Substitutions in a minibinder against a histidine phosphotransferase family protein

The target is a histidine phosphotransferase family protein from Tabrizicola sp.

Target sequence: RFFRVAFGIASGDQRIGKTEVTSILTDMTRGGRLIYAWNSAADLPRREVRLIFLLLQCLETAMAYGGRVQIDRIEPHWKITATAPRLKVDPALWEVLTELHAPAEIGAGQVQFALVPQELQRQGRRLVTEIQETSISLSF

Starting binder: QLSKTEQMVQGIYQIRDNDDLFDIIESVAEELVESGKDDSVANLSDDELDAILDAAKKRDPGLKLKNRKALRAGVKALLSPIVAHKKARQ

In silico complex, binder last:
Amino acid sequence: RFFRVAFGIASGDQRIGKTEVTSILTDMTRGGRLIYAWNSAADLPRREVRLIFLLLQCLETAMAYGGRVQIDRIEPHWKITATAPRLKVDPALWEVLTELHAPAEIGAGQVQFALVPQELQRQGRRLVTEIQETSISLSF
Amino acid sequence: QLSKTEQMVQGIYQIRDNDDLFDIIESVAEELVESGKDDSVANLSDDELDAILDAAKKRDPGLKLKNRKALRAGVKALLSPIVAHKKARQ
């Protein structure tokens, strides 16, 4: 279910319920090392959730030793706050999200980093990133 | 012309528009994990990737298999995280 939301079709009219989103994230935590907390209204634009799910995949690459991810929708904006005891951030990879560079060569397991700028452009949104030693903040 | 990254992105967008192809990719990911071949995604040959695409075309004859190079890159890019997720849940 997660990968269909992250990579699947989401027309501008499609919506998704908070209960379905949290169910998907609960399933993800059963085998994973991340804990997700989701704060939003009950009814959500599916294409905004797609962008969130792509960003969660980006965070997973930096949070190899586990951590917590708080997702807050403060309409019309979103904030994701990731905290971990140890972060592994590849600066070149994370610069792809916000810099006007040609995409760096990325592996198949890193494709989310190339998809995020495309999705931001299609939705007319801008991403703000703040990366610190034990936290990452993402807003759009 | 197209970089490797651009090929992956283009391929994913073509796959995104086709539910049958997405279903087949998920089924292939399940098979790889069940058979213990989950590490082989990076080593899938062009022939193996084309077989996945051809299976999708058989289920949906209206599927456009334009730019097979990009489609192969997209299939591999989607298989990688799906296989990793299914393996972690074992």
């Amino acid at each position: 279910r997660f990968f269909r939301v992250a990579f699947g079709i989401a027309s501008g009219d499609q919506r998704i319920g908070k209960t379905e989103v949290t169910s998907i994230l609960t399933d993800m935590t059963r085998g994973g090392r991340l804990i997700y907390a989701w704060n939003s209204a009950a009814d959500l634009p599916r294409r905004e959730v797609r962008l969130i799910f792509l960003l969660l995949q980006c965070l997973e690459t930096a949070m190899a030793y586990g951590g917590r991810v708080q997702i807050d929708r403060i309409e019309p904006h979103w904030k994701i706050t990731a905290t971990a005891p140890r972060l592994k951030v590849d600066p070149a990879l994370w610069e792809v999200l916000t810099e006007l560079h040609a995409p760096a060569e990325i592996g198949a397991g890193q494709v989310q980093f190339a998809l995020v700028p495309q999705e931001l452009q299609r939705q007319g949104r801008r991403l703000v990133t703040e990366i610190q030693e034990t936290s990452i903040s993402l807003s759009f | 012309q197209l970089s490797k990254t651009e090929q992956m992105v283009q391929g994913i967008y073509q796959i995104r528009d086709n539910d049958d192809l997405f279903d087949i990719i998920e089924s292939v990911a399940e098979e790889l994990v069940e058979s213990g071949k989950d590490d082989s995604v990076a080593n899938l040959s062009d022939d193996e990737l084309d077989a996945i695409l051809d299976a999708a075309k058989k289920r949906d004859p209206g599927l456009k298999l334009k730019n097979r190079k990009a489609l192969r890159a997209g299939v591999k890019a989607l298989l990688s995280p799906i296989v990793a997720h299914k393996k972690a849940r074992q």

All structures and outcomes here are computed, with a model's assessment of the interface standing in for an assay.

The first step changes the binder's M to S at position 8, in helix 1, and predicted affinity decreases. M8 lies against the target loop at I106, G107 and A108, whereas serine only grazes target V111. Binder T5 gains a hydrogen bond to the I106 backbone, apparently too little to repay the lost packing.

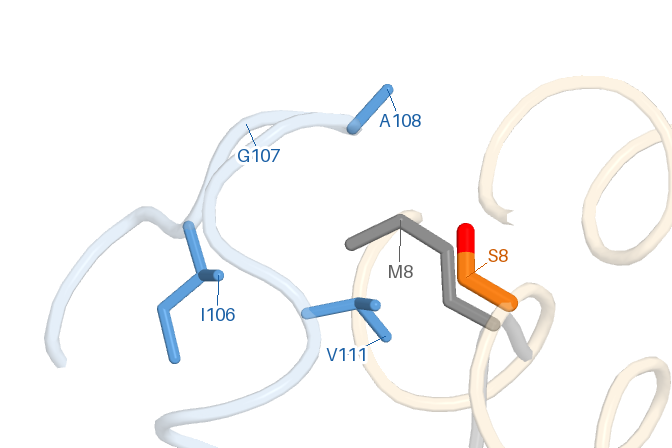
M to S at position 8 near target I106, G107, A108 and V111, with the old side chain gray, the new one orange and target residues blue. The close-ups each come from a single predicted structure, whose polar contacts are dashed; only those that persist from model to model count as bonds in the text.

Next come D to L at position 17, A to L at 77 and P to A at 81, and the design is far less likely to bind, by the model. Originally, D17 skims target I9, while in helix 5 A77 meets target A108 and V111, and P81 meets target F3. The variant cannot be placed reliably, so no new contacts explain the loss.

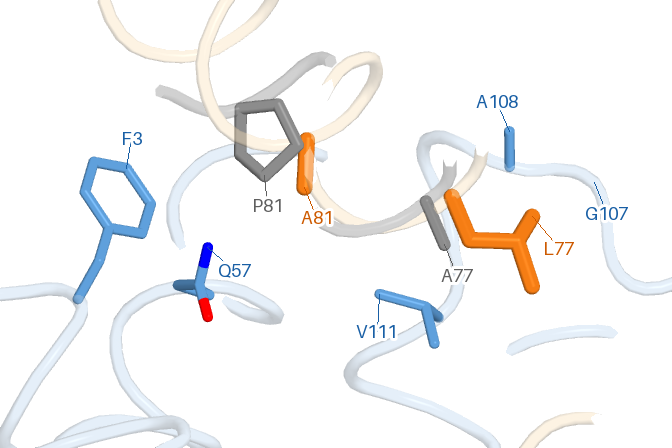
A to L at position 77 and P to A at 81, with target F3, A108 and V111.

Changing F to T at position 22, in helix 2, gives a poorer predicted binder. The ring rests on target F3, R4 and F7, a patch threonine seems too small to cover, as it hardly reaches R4. Binder D19 also loses its salt bridge to that arginine.

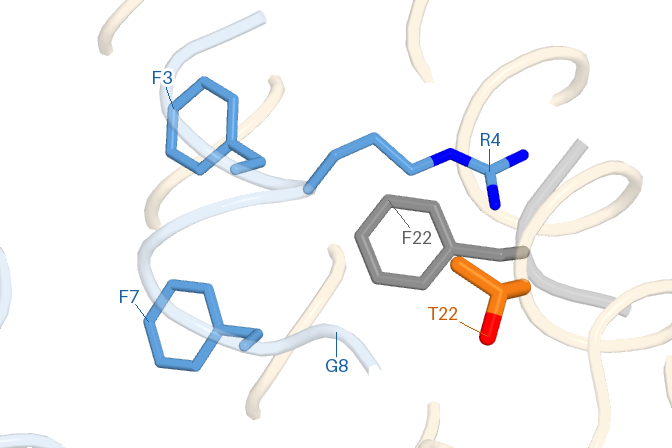
F to T at position 22, beside target F3, R4 and F7.

With A to L at position 77 and L to A at 78, predicted affinity is much lower. The pair adds bulk facing target A108 and V111 and trims the side chain that meets target F7. Either could be harmful, but there is no trustworthy pose to inspect.

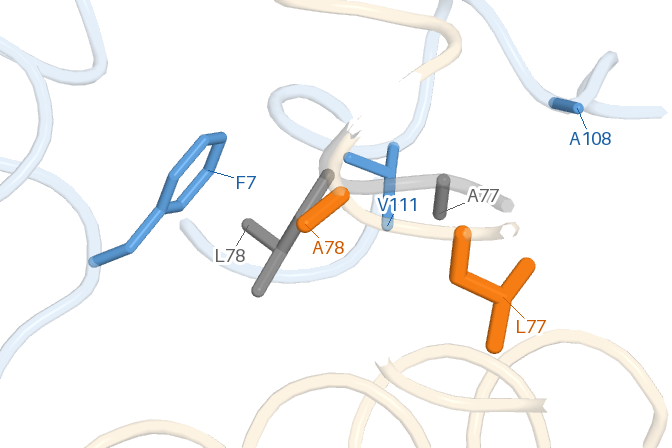
A to L at position 77 and L to A at 78, with target F7, A108 and V111.

Pairing F to Y at position 22 with A to V at 77 lowers predicted affinity. Tyrosine keeps the ring's contacts with target F3, R4 and F7, while valine keeps target V111 but loses A108. The cost could lie in the added hydroxyl, the branched valine or both.

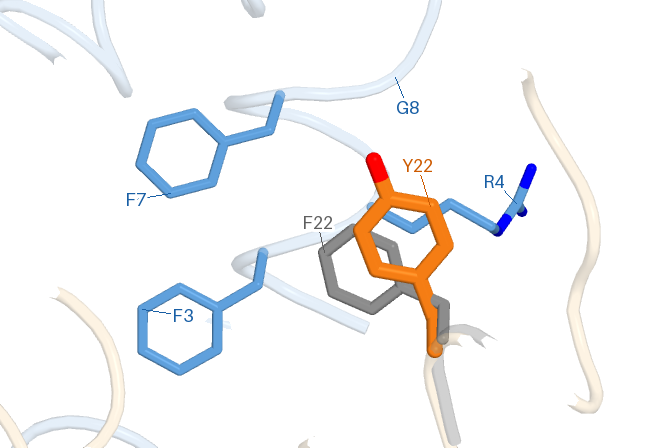
F to Y at position 22 near target F3, R4 and F7, with the old binder superimposed on the new pose.

The next step makes Y to D at position 13 and P to A at 81, and predicted affinity is essentially unchanged. In helix 1, Y13's packing against target L115, Q118 and R122 gives way to a hydrogen bond with Q118 and a salt bridge with R122. A81 only brushes target F3, and binder H85 gains a hydrogen bond to target E60. Polar gains may balance lost packing; the starting design remains the current lead.

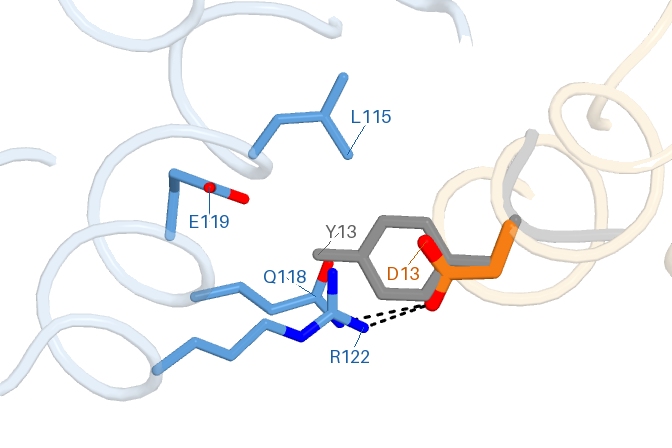
Y to D at position 13, facing target L115, Q118 and R122.

Y to F at position 13 with R to N at 16 makes binding less likely, by the model. F13 touches target I9 and R122 but leaves L115 and Q118. N16 hydrogen bonds to the target F7 backbone and removes a positive charge near target R50 and R122, but gives up arginine's salt bridge to target E119. The losses seem to outweigh that relief.

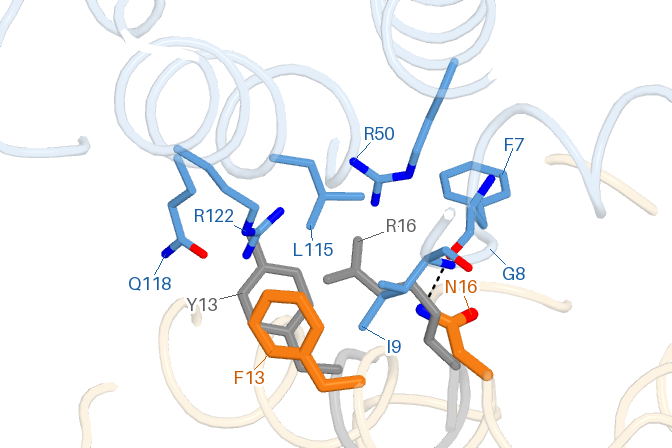
Y to F at position 13 and R to N at 16, among target F7, I9, R50, L115 and R122.

Near the binder's N-terminus, S to A at position 3 and K to N at 4 increase predicted affinity. S3 has no stable partner, but A3 forms a main-chain hydrogen bond with target I106; position 4 stays marginal. Binder L2 also settles against I106, and T5 bonds to the backbone of target P103 and A104. This backbone pairing plausibly outweighs the packing lost at target A108 and V111, and the variant becomes the current lead.

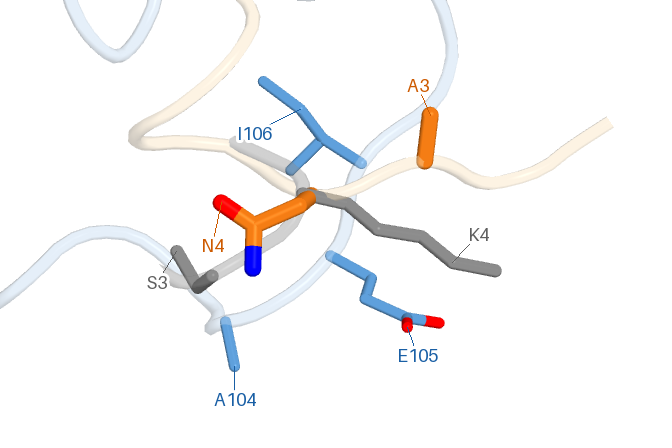
S to A at position 3 and K to N at 4 along target A104, E105 and I106, with the old binder superimposed on the new pose.

On this background, L to M at position 78 yields a poorer predicted binder. Both side chains meet target F7, but binder F22 loses target F3, even as packing at target A108 and V111 returns. Flexible methionine may support the aromatic cluster less well than leucine.

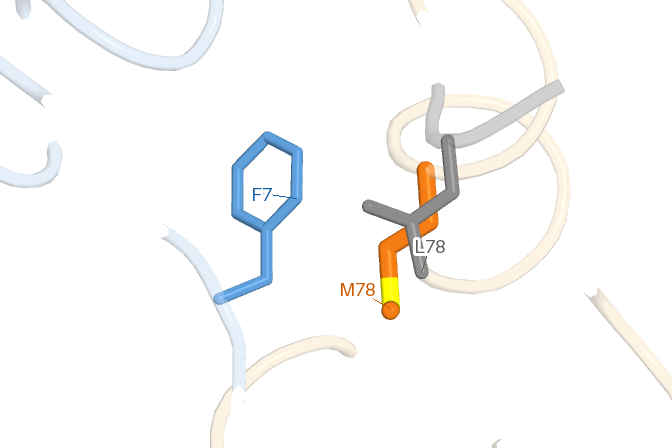
L to M at position 78, against target F7.

When L to I at position 2 accompanies F to Y at 22, predicted affinity decreases sharply. I2 still reaches target I106 and adds E105, but Y22 lacks the contact with target F3, and binder D19 and E26 lose their salt bridges to target R4. Helix 2 looks less well seated, though either substitution could be responsible.

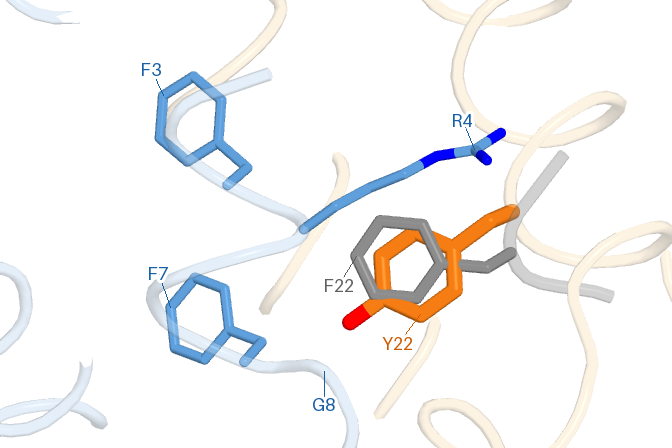
F to Y at position 22, with target F3, R4 and F7.

A to T at position 3, I to F at 12 and F to L at 22 together make a much poorer predicted binder. F12 keeps isoleucine's partners, target F7 and L115, but L22 holds only target R4, losing F3 and F7. Binder positions 2, 3 and 5 also lose contacts with the target loop from P103 to I106, so separate regions appear to weaken at once.

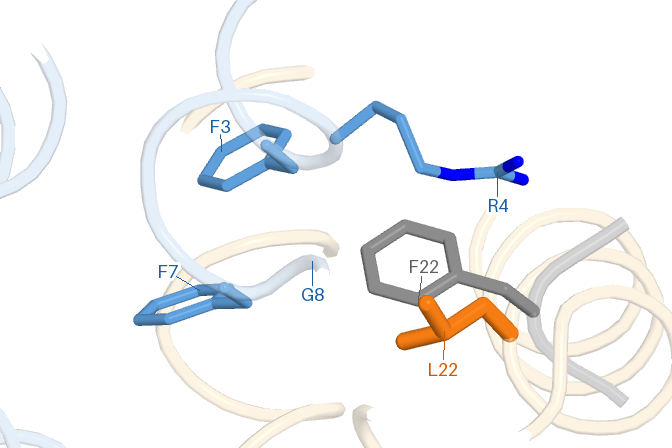
F to L at position 22, near target F3, R4 and F7.

Made alone, L to I at position 2 leaves predicted affinity far lower. Leucine lies against target I106, whereas isoleucine finds no lasting contact here, and binder A3 loses its backbone bond to I106. Branching close to the main chain may disturb that pairing, and could also account for the earlier drop alongside Y22.

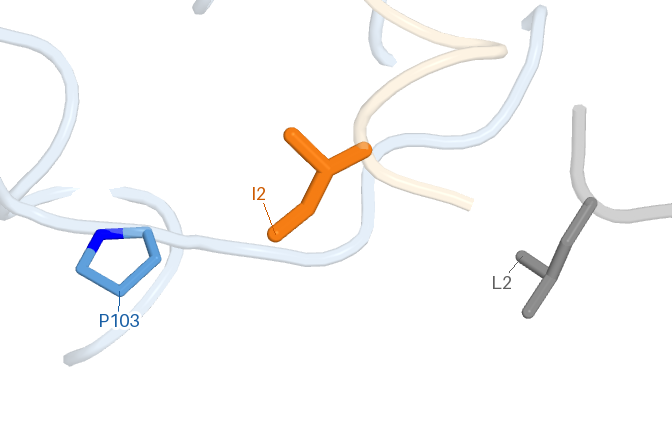
L to I at position 2 with target P103, the old binder superimposed on the new pose.

After D to Q at position 17 and H to M at 85, the design is much less likely to bind, by the model. Position 17 still only skims target I9. In helix 5, M85 keeps target F3 but trades M28 for F2. The binder's N-terminus also loses contacts with target P103 and I106, a shift the local changes do not readily explain.

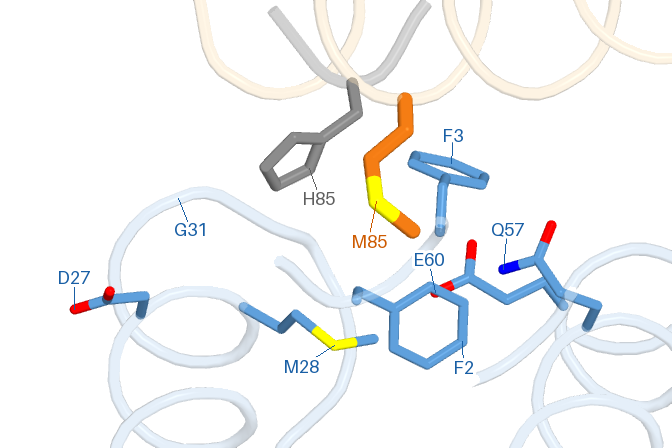
H to M at position 85, among target F2, F3, M28 and E60.

A step combining A to N at position 3, M to Q at 8 and D to E at 17 gives a better predicted binder. N3 exchanges the bond to target I106 for packing on A104, and Q8 replaces methionine's packing with a hydrogen bond to the I106 backbone, which serine is probably too short to make. E17 remains peripheral. Binder L2 lets go, but N4 now bonds to the backbone of target A104 and I106. Polar partners seem to suit this loop's main chain, and all three substitutions enter the current lead.

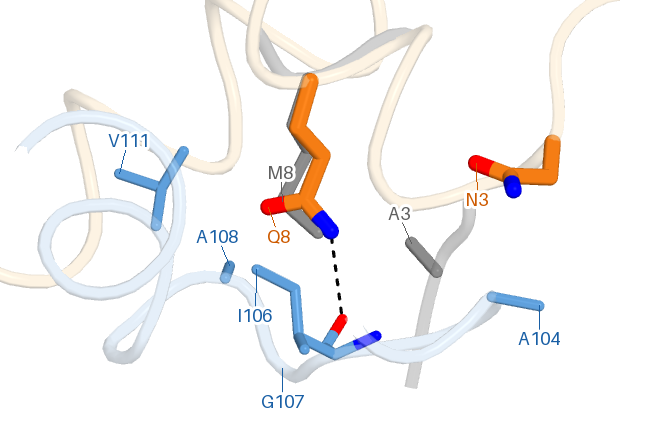
M to Q at position 8 and A to N at 3, along target A104, I106 and G107.

With P to V at position 81 and A to N at 84, predicted affinity is higher. Valine extends proline's contact with target F3 to F7 and G109, while N84 comes just within reach of G109. Binder H85 gains a hydrogen bond to target E60. Fuller hydrophobic packing and a more regular helix are plausible reasons, although valine is not tested alone. Both substitutions are kept.

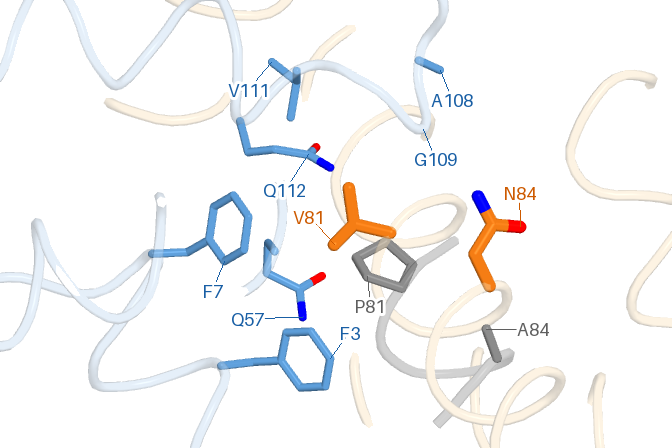
P to V at position 81 and A to N at 84, with target F3, F7 and G109.

Substituting F to W at position 22 decreases predicted affinity. Tryptophan retains target F3, R4 and F7 and adds G8, while binder V9 loses target A114. The contacts offer no clear cause; the larger ring may simply fit less comfortably.

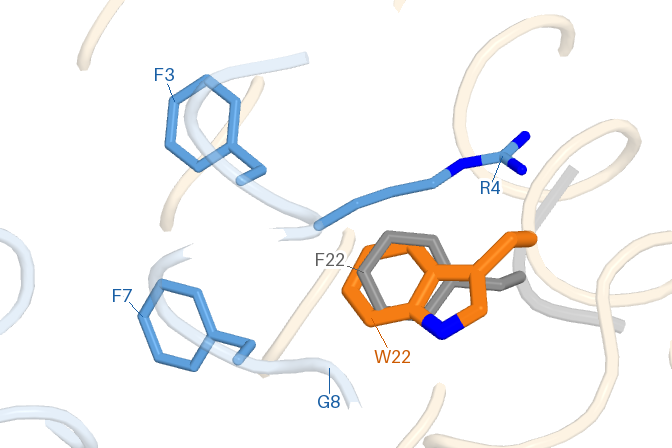
F to W at position 22, beside target F3, R4, F7 and G8.

R to G at position 16 makes the design more likely to bind, by the model. In the current lead, arginine bonds to the target F7 backbone and touches G8, but holds its charge near target R50 and R122. Glycine removes that charge and forms a main-chain hydrogen bond with target I9. Since asparagine also removes the charge yet loses when paired with F13, the close backbone approach may matter too. Glycine is kept.

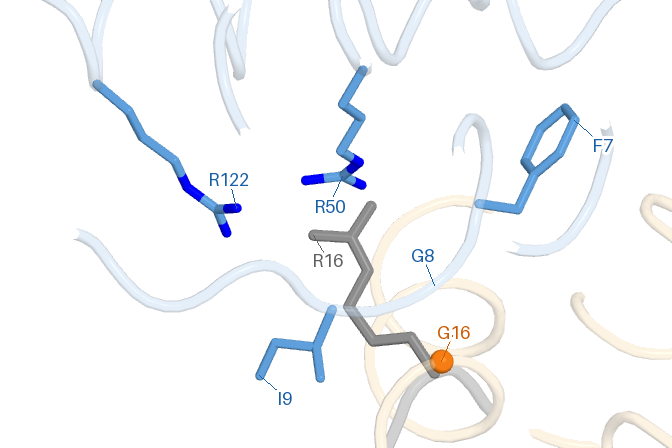
R to G at position 16, with target F7, G8, I9, R50 and R122.

This design is the best overall and a far better predicted binder than the start, with a confidently modelled interface. It carries the new residues N3, N4, Q8, G16, E17, V81 and N84.

Final binder: QLNNTEQQVQGIYQIGENDDLFDIIESVAEELVESGKDDSVANLSDDELDAILDAAKKRDPGLKLKNRKALRAGVKALLSVIVNHKKARQ

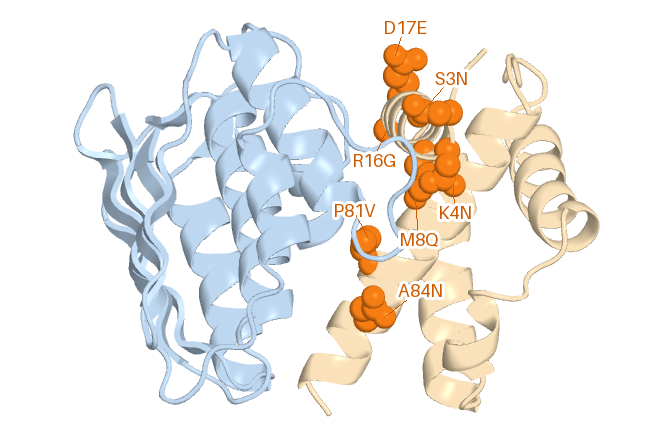
The final complex, with the target pale blue, the binder pale orange and side chains that differ from the start as orange spheres.

Against this target, the predictions favor hydrogen bonds to the backbone of its P103 to I106 loop, supplied by binder N4, T5 and Q8. Around target F3 and F7 they favor well-fitted hydrophobic side chains: binder I12, F22, L78, V81 and I82. The binder's acidic D19, D23 and E26 pair with target R4, H85 bonds to target E60, and V9 and Y13 cover target L115, although aspartate at 13 is tolerated alongside A81. Near target R50 and R122, glycine is preferred to arginine at binder position 16.

The predictions argue against isoleucine at binder position 2, serine at 8, methionine at 78, and threonine or tryptophan at 22. Tyrosine or leucine at 22, larger residues at 77 and methionine at 85 also look unfavorable, but that evidence comes only from combined substitutions.